# A nanobody on a helix and loop of a DUF3303 family protein

The surface covered by this nanobody centred on one face of a helix and the loop that follows it, in a bacterial protein of the DUF3303 family. It was a largely polar patch, with acidic and basic side chains close together.

Target sequence: MRFLMHISLPVQKFNEAVRDGTAGQKMNRILDDARPEAAYFCAKDGKRGGYLVVNLTDASEMPRYAEPWFLHFDATVEFMPAMTPQDLQRAGLDQIAQRWA

Starting nanobody sequence: QVQLVESGGGSVQAGGSLRLSCVASGDTSNIFVMGWFRQAPGKEREGVAALVTESGRTYYADSVKGRFTVSLDNAKNTVYLQMNSLKPEDTALYYCAAGEWYAGNYLAPEDYDYWGQGTQVTVSA

Co-folded model of the target and the binder:
């Protein structure tokens, strides 16, 4: 199952990692382990962060993807189930709507 | 700054072998990936092989899989490209490159931060 991970990095904790020169190493290690389908870094609500697309087959895999961000950066991590356009088509929205008409 | 110096190029007959070396010097502490690229006359620079320094994970272009092997010295200052079963189409100027960042695909030259001057490999029929 595809998930969109939203990562938000506390400003002070990330500043500490930039100043001591460890931010890049920490991020590289996390990304190389996770090997996300896609990764985008952006600022949101005045905090550094990003979005990763990951594939999980079981809920027990969530700590593998989230814990490195928690432990290295005290980050906030959110998982959102995601659909491709093809997944949405297979959901049968017309049939669902008929049942609830 | 990081300096990269390639060596081991030369001329060889088809079917032969060569081993390229690349020594990294300067501030190498942030190097995350090392790669080999090549450029034949009139062509664009293309990725050949890459190695993630900490994990040891390797990447190869389809055209060299099974013939070329990238490896790293334990000191992590020297990367090698063992080239076996060489073909005339392998003739090119071979470049060493180093990158500081995760890219997902390490055969793309735009993802590398430092470049060597290149070493010529010529494979005759």
């Amino acid at each position: 199952m595809r998930f969109l991970m939203h990562i938000s990095l506390p400003v002070q904790k990330f500043n500490e990692a930039v100043r001591d020169g460890t931010a890049g190493q920490k991020m590289n290690r996390i990304l190389d382990d996770a090997r996300p389908e896609a990764a985008y870094f952006c600022a949101k609500d005045g905090k550094r962060g990003g979005y990763l697309v990951v594939n999980l087959t079981d809920a027990s895999e969530m700590p593998r993807y989230a814990e490195p961000w928690f432990l290295h950066f005290d980050a906030t991590v959110e998982f959102m189930p995601a659909m491709t356009p093809q997944d949405l088509q297979r959901a049968g929205l017309d049939q669902i709507a008929q049942r609830w008409a | 700054q990081v300096q990269l110096v390639e060596s081991g190029g030369g001329s060889v007959q088809a079917g032969g072998s060569l081993r390229l070396s690349c020594v990294a010097s300067g501030d190498t502490s942030n190097i995350f990936v090392m790669g080999w690229f090549r450029q034949a006359p009139g062509k664009e620079r293309e990725g050949v092989a890459a190695l993630v320094t900490e994990s040891g994970r390797t990447y190869y272009a389809d055209s060299v899989k099974g013939r070329f092997t990238v490896s790293l010295d334990n000191a992590k200052n020297t990367v090698y490209l063992q080239m076996n079963s060489l073909k005339p189409e392998d003739t090119a100027l071979y470049y060493c490159a180093a990158g500081e960042w995760y890219a997902g695909n390490y055969l793309a030259p735009e993802d590398y931060d430092y470049w060597g001057q290149g070493t010529q490999v010529t494979v005759s029929a």

All structures and outcomes described here were predicted by a model, and none was measured. Residues are numbered sequentially along each chain, without an antibody numbering scheme, and belong to the nanobody unless assigned to the target. Each mutant was made from and compared with the reference, the best design up to that point.

## CDR3 against the helix

With aspartate in place of Glu54 and arginine in place of Tyr102, the first mutant ranked far lower than the starting design. Glu54, in CDR2, had formed a salt bridge with target Arg29. Tyr102, in CDR3, had rested against target Leu31 and Asp32 and made a backbone hydrogen bond to target Asn28. Aspartate shortened the acid's reach, while arginine brought a charge to a partly hydrophobic spot. Either might explain why the model could not place the mutant reliably.

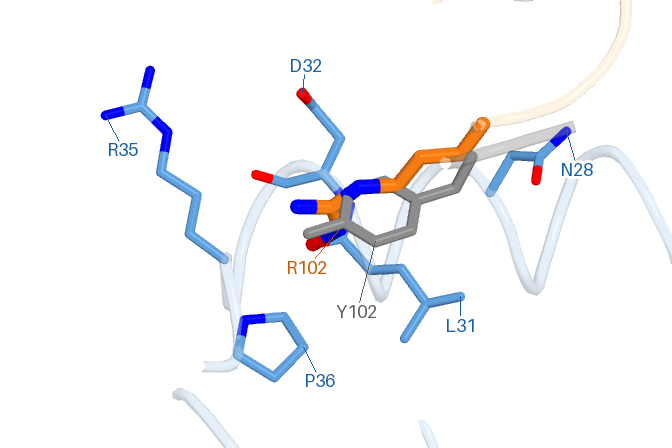
Arginine in place of Tyr102, with the old side chain gray, the new one orange, and target Asn28, Leu31, Asp32, Arg35 and Pro36 blue. In every panel, a dashed line is a polar contact in that particular model; the discussion ignores those that don't recur across predictions.

Phenylalanine in place of Tyr59, again with arginine in place of Tyr102, made binding far less likely by the model. Tyr59, in CDR2, had only grazed target Arg35, and it lost just a hydroxyl. The lack of a dependable complex therefore cast more suspicion on position 102, although that mutation was not tested alone.

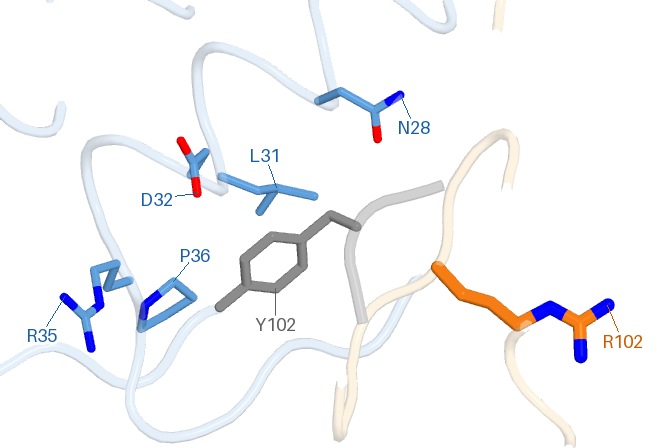
Arginine in place of Tyr102, superimposed on the reference pose beside target Asn28, Leu31 and Asp32.

Combining phenylalanine in place of Tyr59 with isoleucine in place of Tyr102 gave what was expected to be a much weaker binder. No clear binding mode emerged. Isoleucine is hydrophobic but branched, and may have been a poor substitute for a flat ring lying across target Leu31 and Asp32.

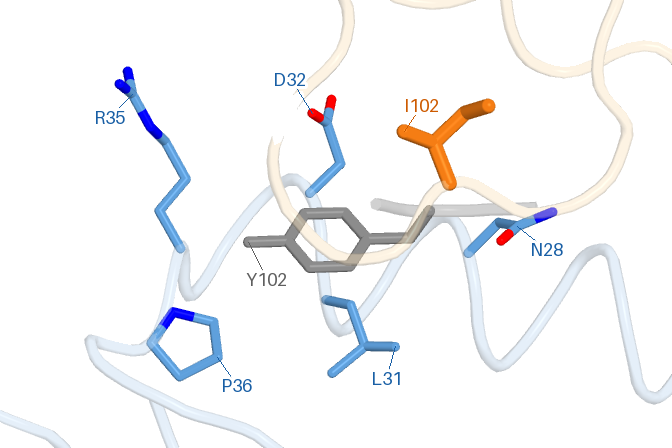
Isoleucine in place of Tyr102, superimposed on the reference pose beside target Asn28, Leu31 and Asp32.

## CDR1 and CDR2 around target Asp32 and Arg29

A mutant with tyrosine in place of Phe32 and glutamate in place of Ser55 ranked lower. Phe32, in CDR1, had leaned on target Asn28 and Asp32, and Ser55, in CDR2, had hydrogen-bonded to the same aspartate. The new geometry was uncertain, but the added hydroxyl could have crowded the helix, and glutamate could have repelled the target's carboxylate.

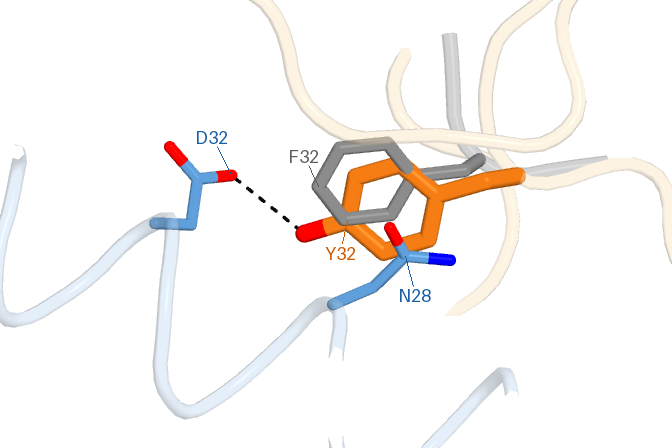
Tyrosine in place of Phe32, with target Asn28 and Asp32.

Serine in place of Phe32 and aspartate in place of Tyr59 left the nanobody far less likely to bind, by the model. Its position on the target was unresolved. Serine probably gave up much of the ring's contact with target Asn28 and Asp32, and any attraction between Asp59 and target Arg35 did not rescue the pair.

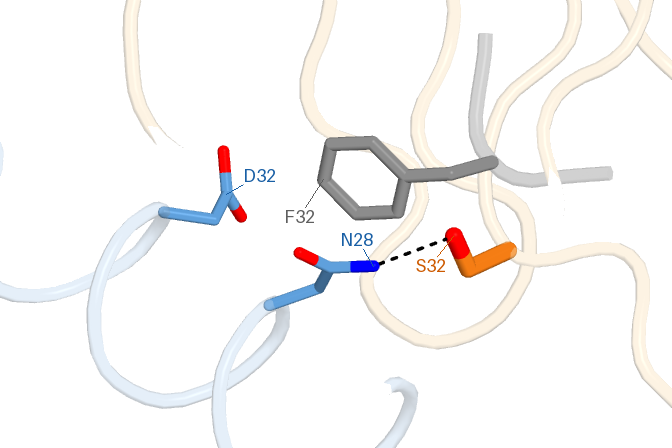
Serine in place of Phe32, with target Asn28 and Asp32.

With tyrosine in place of Arg57 and tryptophan in place of Tyr59, the design ranked far lower. Arg57, in CDR2, had formed a salt bridge with target Asp32 while lying against the like-charged target Arg35. Tyrosine removed the attraction along with the repulsion, and tryptophan added bulk nearby. The salt bridge may have outweighed the repulsion, though there was no trustworthy structure to confirm this.

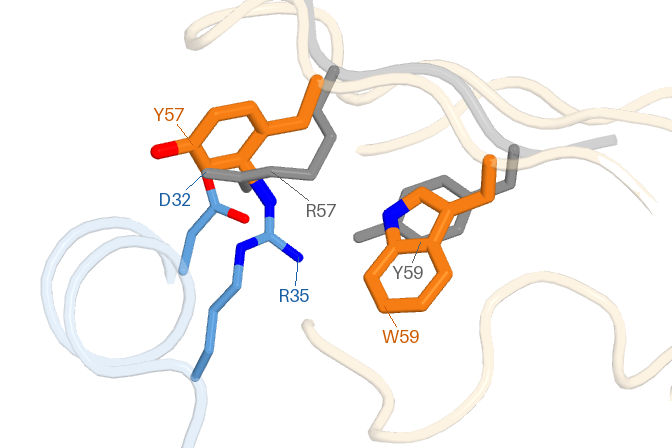
Tyrosine in place of Arg57 and tryptophan in place of Tyr59, with target Asp32 and Arg35.

Tyrosine in place of Glu54, together with isoleucine in place of Gly99, was expected to give a stronger binder, and this mutant became the reference. Tyr54 gave up the salt bridge with target Arg29 but stayed against that residue, and aromatic rings are often good partners for arginine. Position 99, in CDR3, made no lasting target contact before or after, so any contribution was presumably indirect, perhaps through a stiffer loop. The two effects could not be separated.

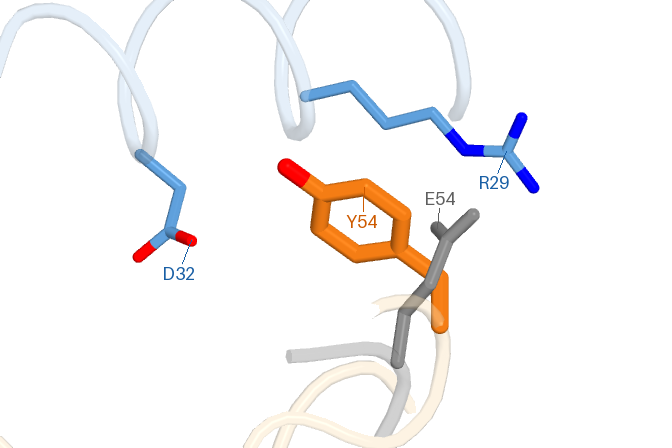
Tyrosine in place of Glu54, with target Arg29 and Asp32.

## CDR3 at the end of the helix

Alanine in place of Tyr102 and threonine in place of Ala103 produced a mutant that ranked far lower than the new reference. Tyr102 had by now spanned target Leu31, Asp32 and Arg35, while Ala103 only brushed that arginine. The model found no convincing arrangement. A methyl group could hardly cover the same surface as the ring, and the branched threonine may also have disturbed the loop.

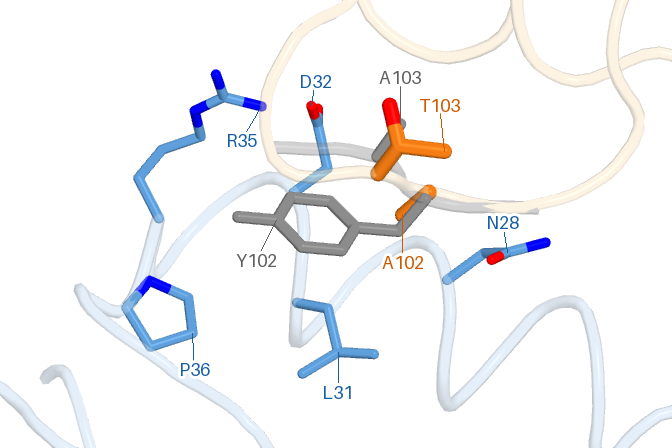
Alanine in place of Tyr102 and threonine in place of Ala103, with target Leu31, Asp32 and Arg35.

With isoleucine in place of Tyr102 and glutamate in place of Ala103, binding was much less likely by the model. Glutamate might in principle have paired with target Arg35, but no reliable complex supported this. As before, isoleucine lacked the broad face that had covered the helix.

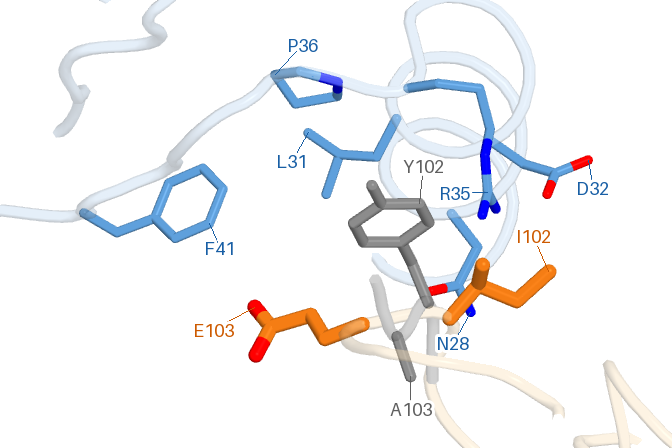
Isoleucine in place of Tyr102 and glutamate in place of Ala103, superimposed on the reference pose beside target Leu31, Asp32, Arg35 and Phe41.

The mutant carrying phenylalanine in place of Tyr102 and lysine in place of Tyr106 was expected to be a far weaker binder. It kept a ring at position 102, yet could not be positioned with confidence. Tyr106, also in CDR3, had hydrogen-bonded to target Asp32. A flexible lysine may have failed to reproduce that bond despite its complementary charge, although this pair alone could not show which mutation was responsible.

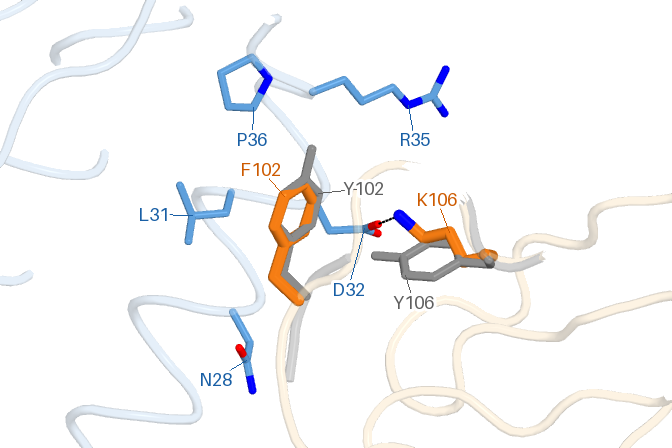
Phenylalanine in place of Tyr102 and lysine in place of Tyr106, with target Leu31, Asp32 and Arg35.

## The helix face and the adjoining loop

Leucine in place of Phe32 and glutamine in place of Gly104 made the nanobody more likely to bind, by the model, and both were carried forward. Leu32 kept the contacts with target Asn28 and Asp32 and also reached target Arg29. In CDR3, Gln104 retained glycine's backbone hydrogen bond to target Arg35 and added a bond to the backbone of target Pro36.

Elsewhere, Ser29 gained a backbone hydrogen bond to target Gln25, and Tyr54 gained hydrogen bonds to target Asp32 and the backbone of target Arg29. Trp101 lost its contact with target Gly24. This suggested that the nanobody had resettled on the helix, through either mutation or both.

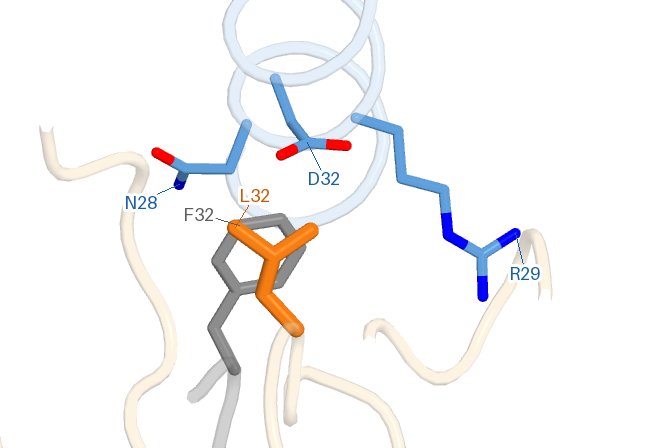
Leucine in place of Phe32, with target Asn28, Arg29 and Asp32.

With threonine in place of Trp101 and phenylalanine in place of Tyr102, the next mutant ranked higher and took over as the reference. The bulky tryptophan had only skimmed target Asn28, whereas threonine sat against it. Phe102 lost tyrosine's hydrogen bond to the backbone of target Pro36, but still covered target Leu31, Asp32, Arg35 and Pro36 and kept its backbone bond to target Asn28. The hydroxyl was thus dispensable in this setting, which made Lys106 the likelier cause of the earlier decline.

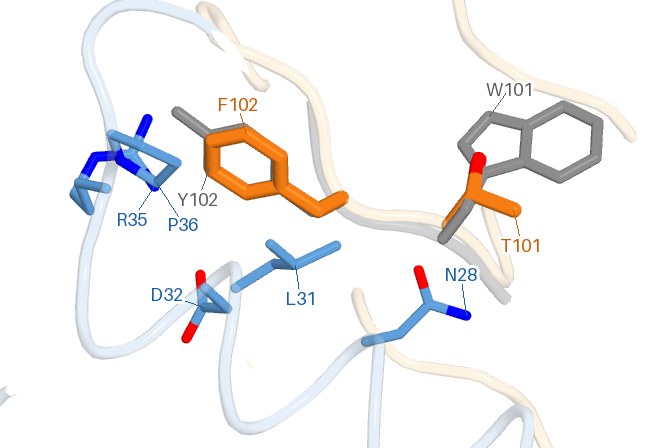
Threonine in place of Trp101 and phenylalanine in place of Tyr102, with target Asn28, Leu31, Asp32 and Pro36.

Aspartate in place of Ser29 and histidine in place of Gln104 left the ranking about the same, and neither was kept. Asp29 preserved the backbone hydrogen bond to target Gln25. His104 preserved the bonds to target Arg35 and Pro36 and also reached the backbone of target Glu37, without net benefit. Contacts that rely on main-chain atoms may have made these positions tolerant.

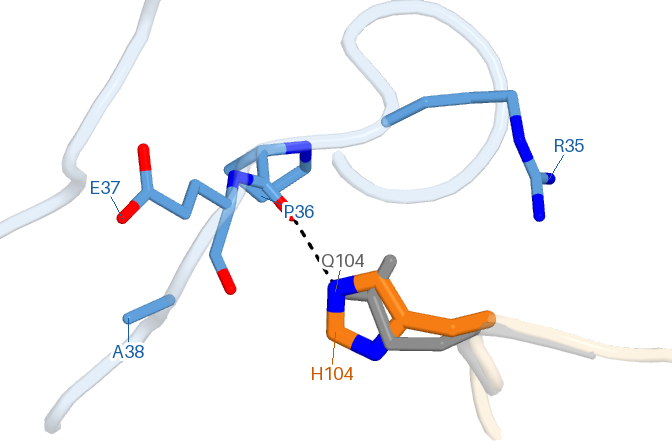
Histidine in place of Gln104, with target Arg35, Pro36, Glu37 and Ala38.

## Around target Arg35

Glycine in place of Phe102, paired with asparagine in place of Ala103, was expected to give a much weaker binder. Glycine removed the ring that had bridged the target's helix and loop, and probably loosened CDR3. Asparagine added bulk where Ala103 now made a backbone hydrogen bond to target Arg35. The resulting complex was too uncertain to interpret.

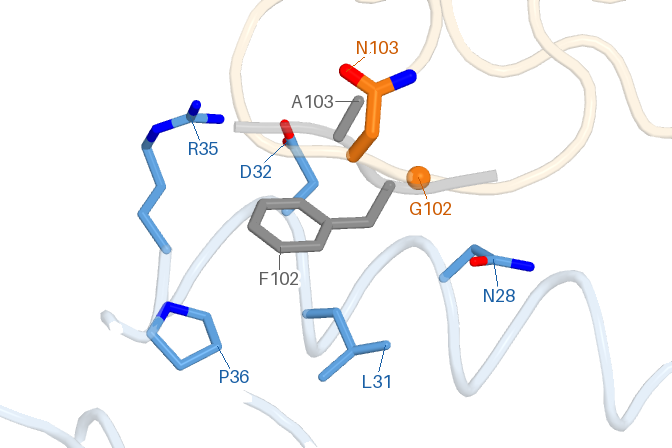
Glycine in place of Phe102 and asparagine in place of Ala103, superimposed on the reference pose beside target Leu31, Asp32, Arg35 and Pro36.

A mutant with phenylalanine in place of Arg57 and lysine in place of Tyr106 was far less likely to bind, by the model. Both original residues had engaged target Asp32, the arginine by a salt bridge and the tyrosine by a hydrogen bond and close packing. No settled orientation was found. Removing the charge at position 57, near target Arg35, apparently could not make up for disturbing this network.

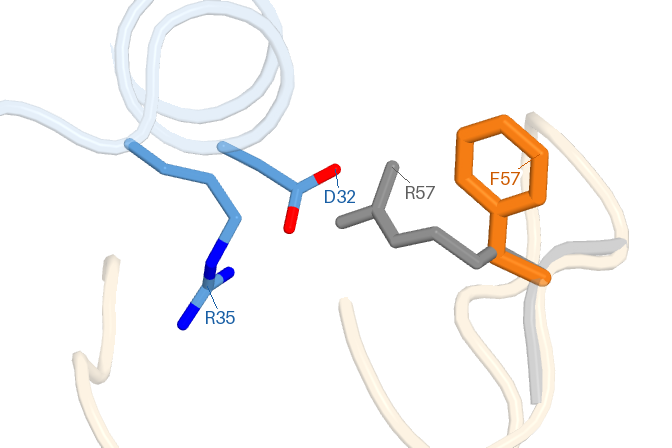
Phenylalanine in place of Arg57, superimposed on the reference pose beside target Asp32 and Arg35.

With serine in place of Thr101 and tyrosine in place of Ala103, the design ranked far lower. Serine lacked a methyl group that may have helped Thr101 fit against target Asn28. Tyrosine was perhaps too large for a position whose backbone bond drew it close to target Arg35. Without a credible placement, neither explanation could be confirmed.

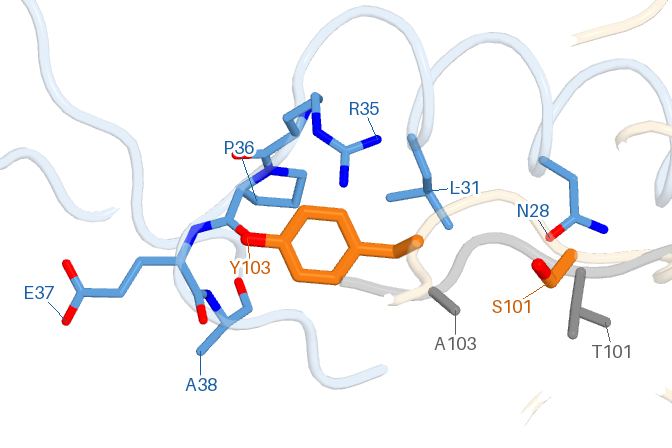
Serine in place of Thr101 and tyrosine in place of Ala103, superimposed on the reference pose beside target Asn28, Arg35, Pro36 and Glu37.

## From target Gln25 to Asp32

Serine in place of Asn30 and phenylalanine in place of Leu32 were expected to make a weaker binder. In CDR1, Asn30 had lightly touched target Gln25, whereas Ser30 made no persistent contact. Phe32 met the same target residues as leucine, but Ser29 lost its bond to target Gln25 and Thr101 its contact with target Asn28. The larger ring may have shifted its neighbours, which agreed with the earlier gain when leucine came in, though neither comparison isolated position 32.

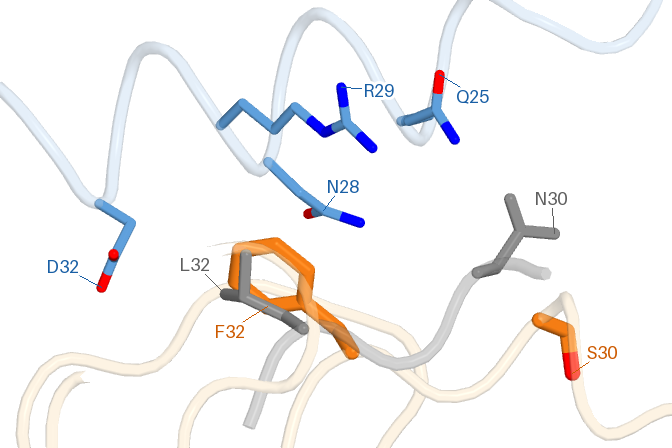
Serine in place of Asn30 and phenylalanine in place of Leu32, with target Gln25, Asn28, Arg29 and Asp32.

Threonine in place of Asn30 and arginine in place of Tyr106 made binding far less likely by the model, which gave no well-defined complex. Asn30 had been marginal at target Gln25, so losing the tyrosine's ring and hydrogen bond at target Asp32 seemed the likelier cause. Like lysine, arginine may also have been repelled by the nanobody's Arg57 or the target's Arg35.

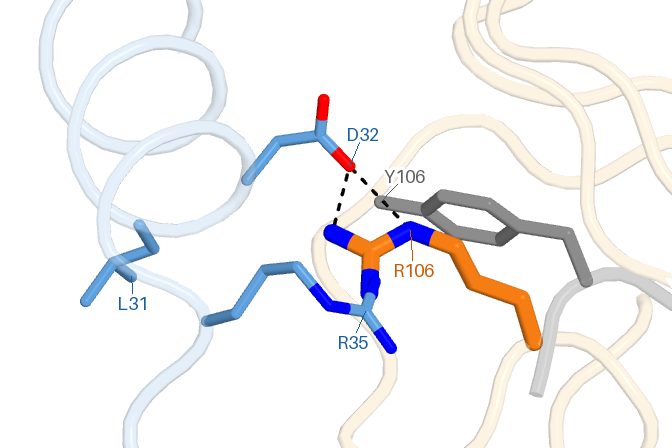
Arginine in place of Tyr106, with target Leu31, Asp32 and Arg35.

## The whole interface

The best design carried leucine in place of Phe32, tyrosine in place of Glu54, isoleucine in place of Gly99, threonine in place of Trp101, phenylalanine in place of Tyr102 and glutamine in place of Gly104. It ranked far higher than the starting nanobody, and its interface was predicted with moderate confidence.

Final nanobody sequence: QVQLVESGGGSVQAGGSLRLSCVASGDTSNILVMGWFRQAPGKEREGVAALVTYSGRTYYADSVKGRFTVSLDNAKNTVYLQMNSLKPEDTALYYCAAIETFAQNYLAPEDYDYWGQGTQVTVSA

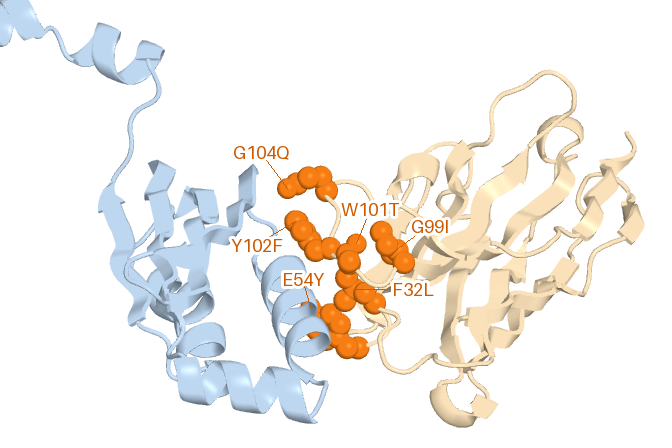
The whole final complex, with the target pale blue, the nanobody pale orange and the side chains that differ from the start as orange spheres.

The predictions favored a binder that surrounded target Asp32, with a salt bridge from Arg57 and hydrogen bonds from Tyr54 and Tyr106. They favored an aromatic ring at position 102, with no need for a hydroxyl, across target Leu31, Asp32, Arg35 and Pro36. Along the helix, the preferred design had tyrosine at 54 against target Arg29 and moderately sized side chains against target Asn28, namely leucine at 32 and threonine at 101. At the target's loop, it had a small alanine at 103 and a polar side chain at 104, where glutamine or histidine could bond to the backbone.

Because mutations always came in pairs, these preferences were inferences. Within that limit, the predictions argued against a non-aromatic residue at 102, an aromatic replacement for Arg57, a positive charge at 106 and added bulk at 103. More tentatively, they also disfavored serine or tyrosine at 32 and an acid at 55, beside target Asp32.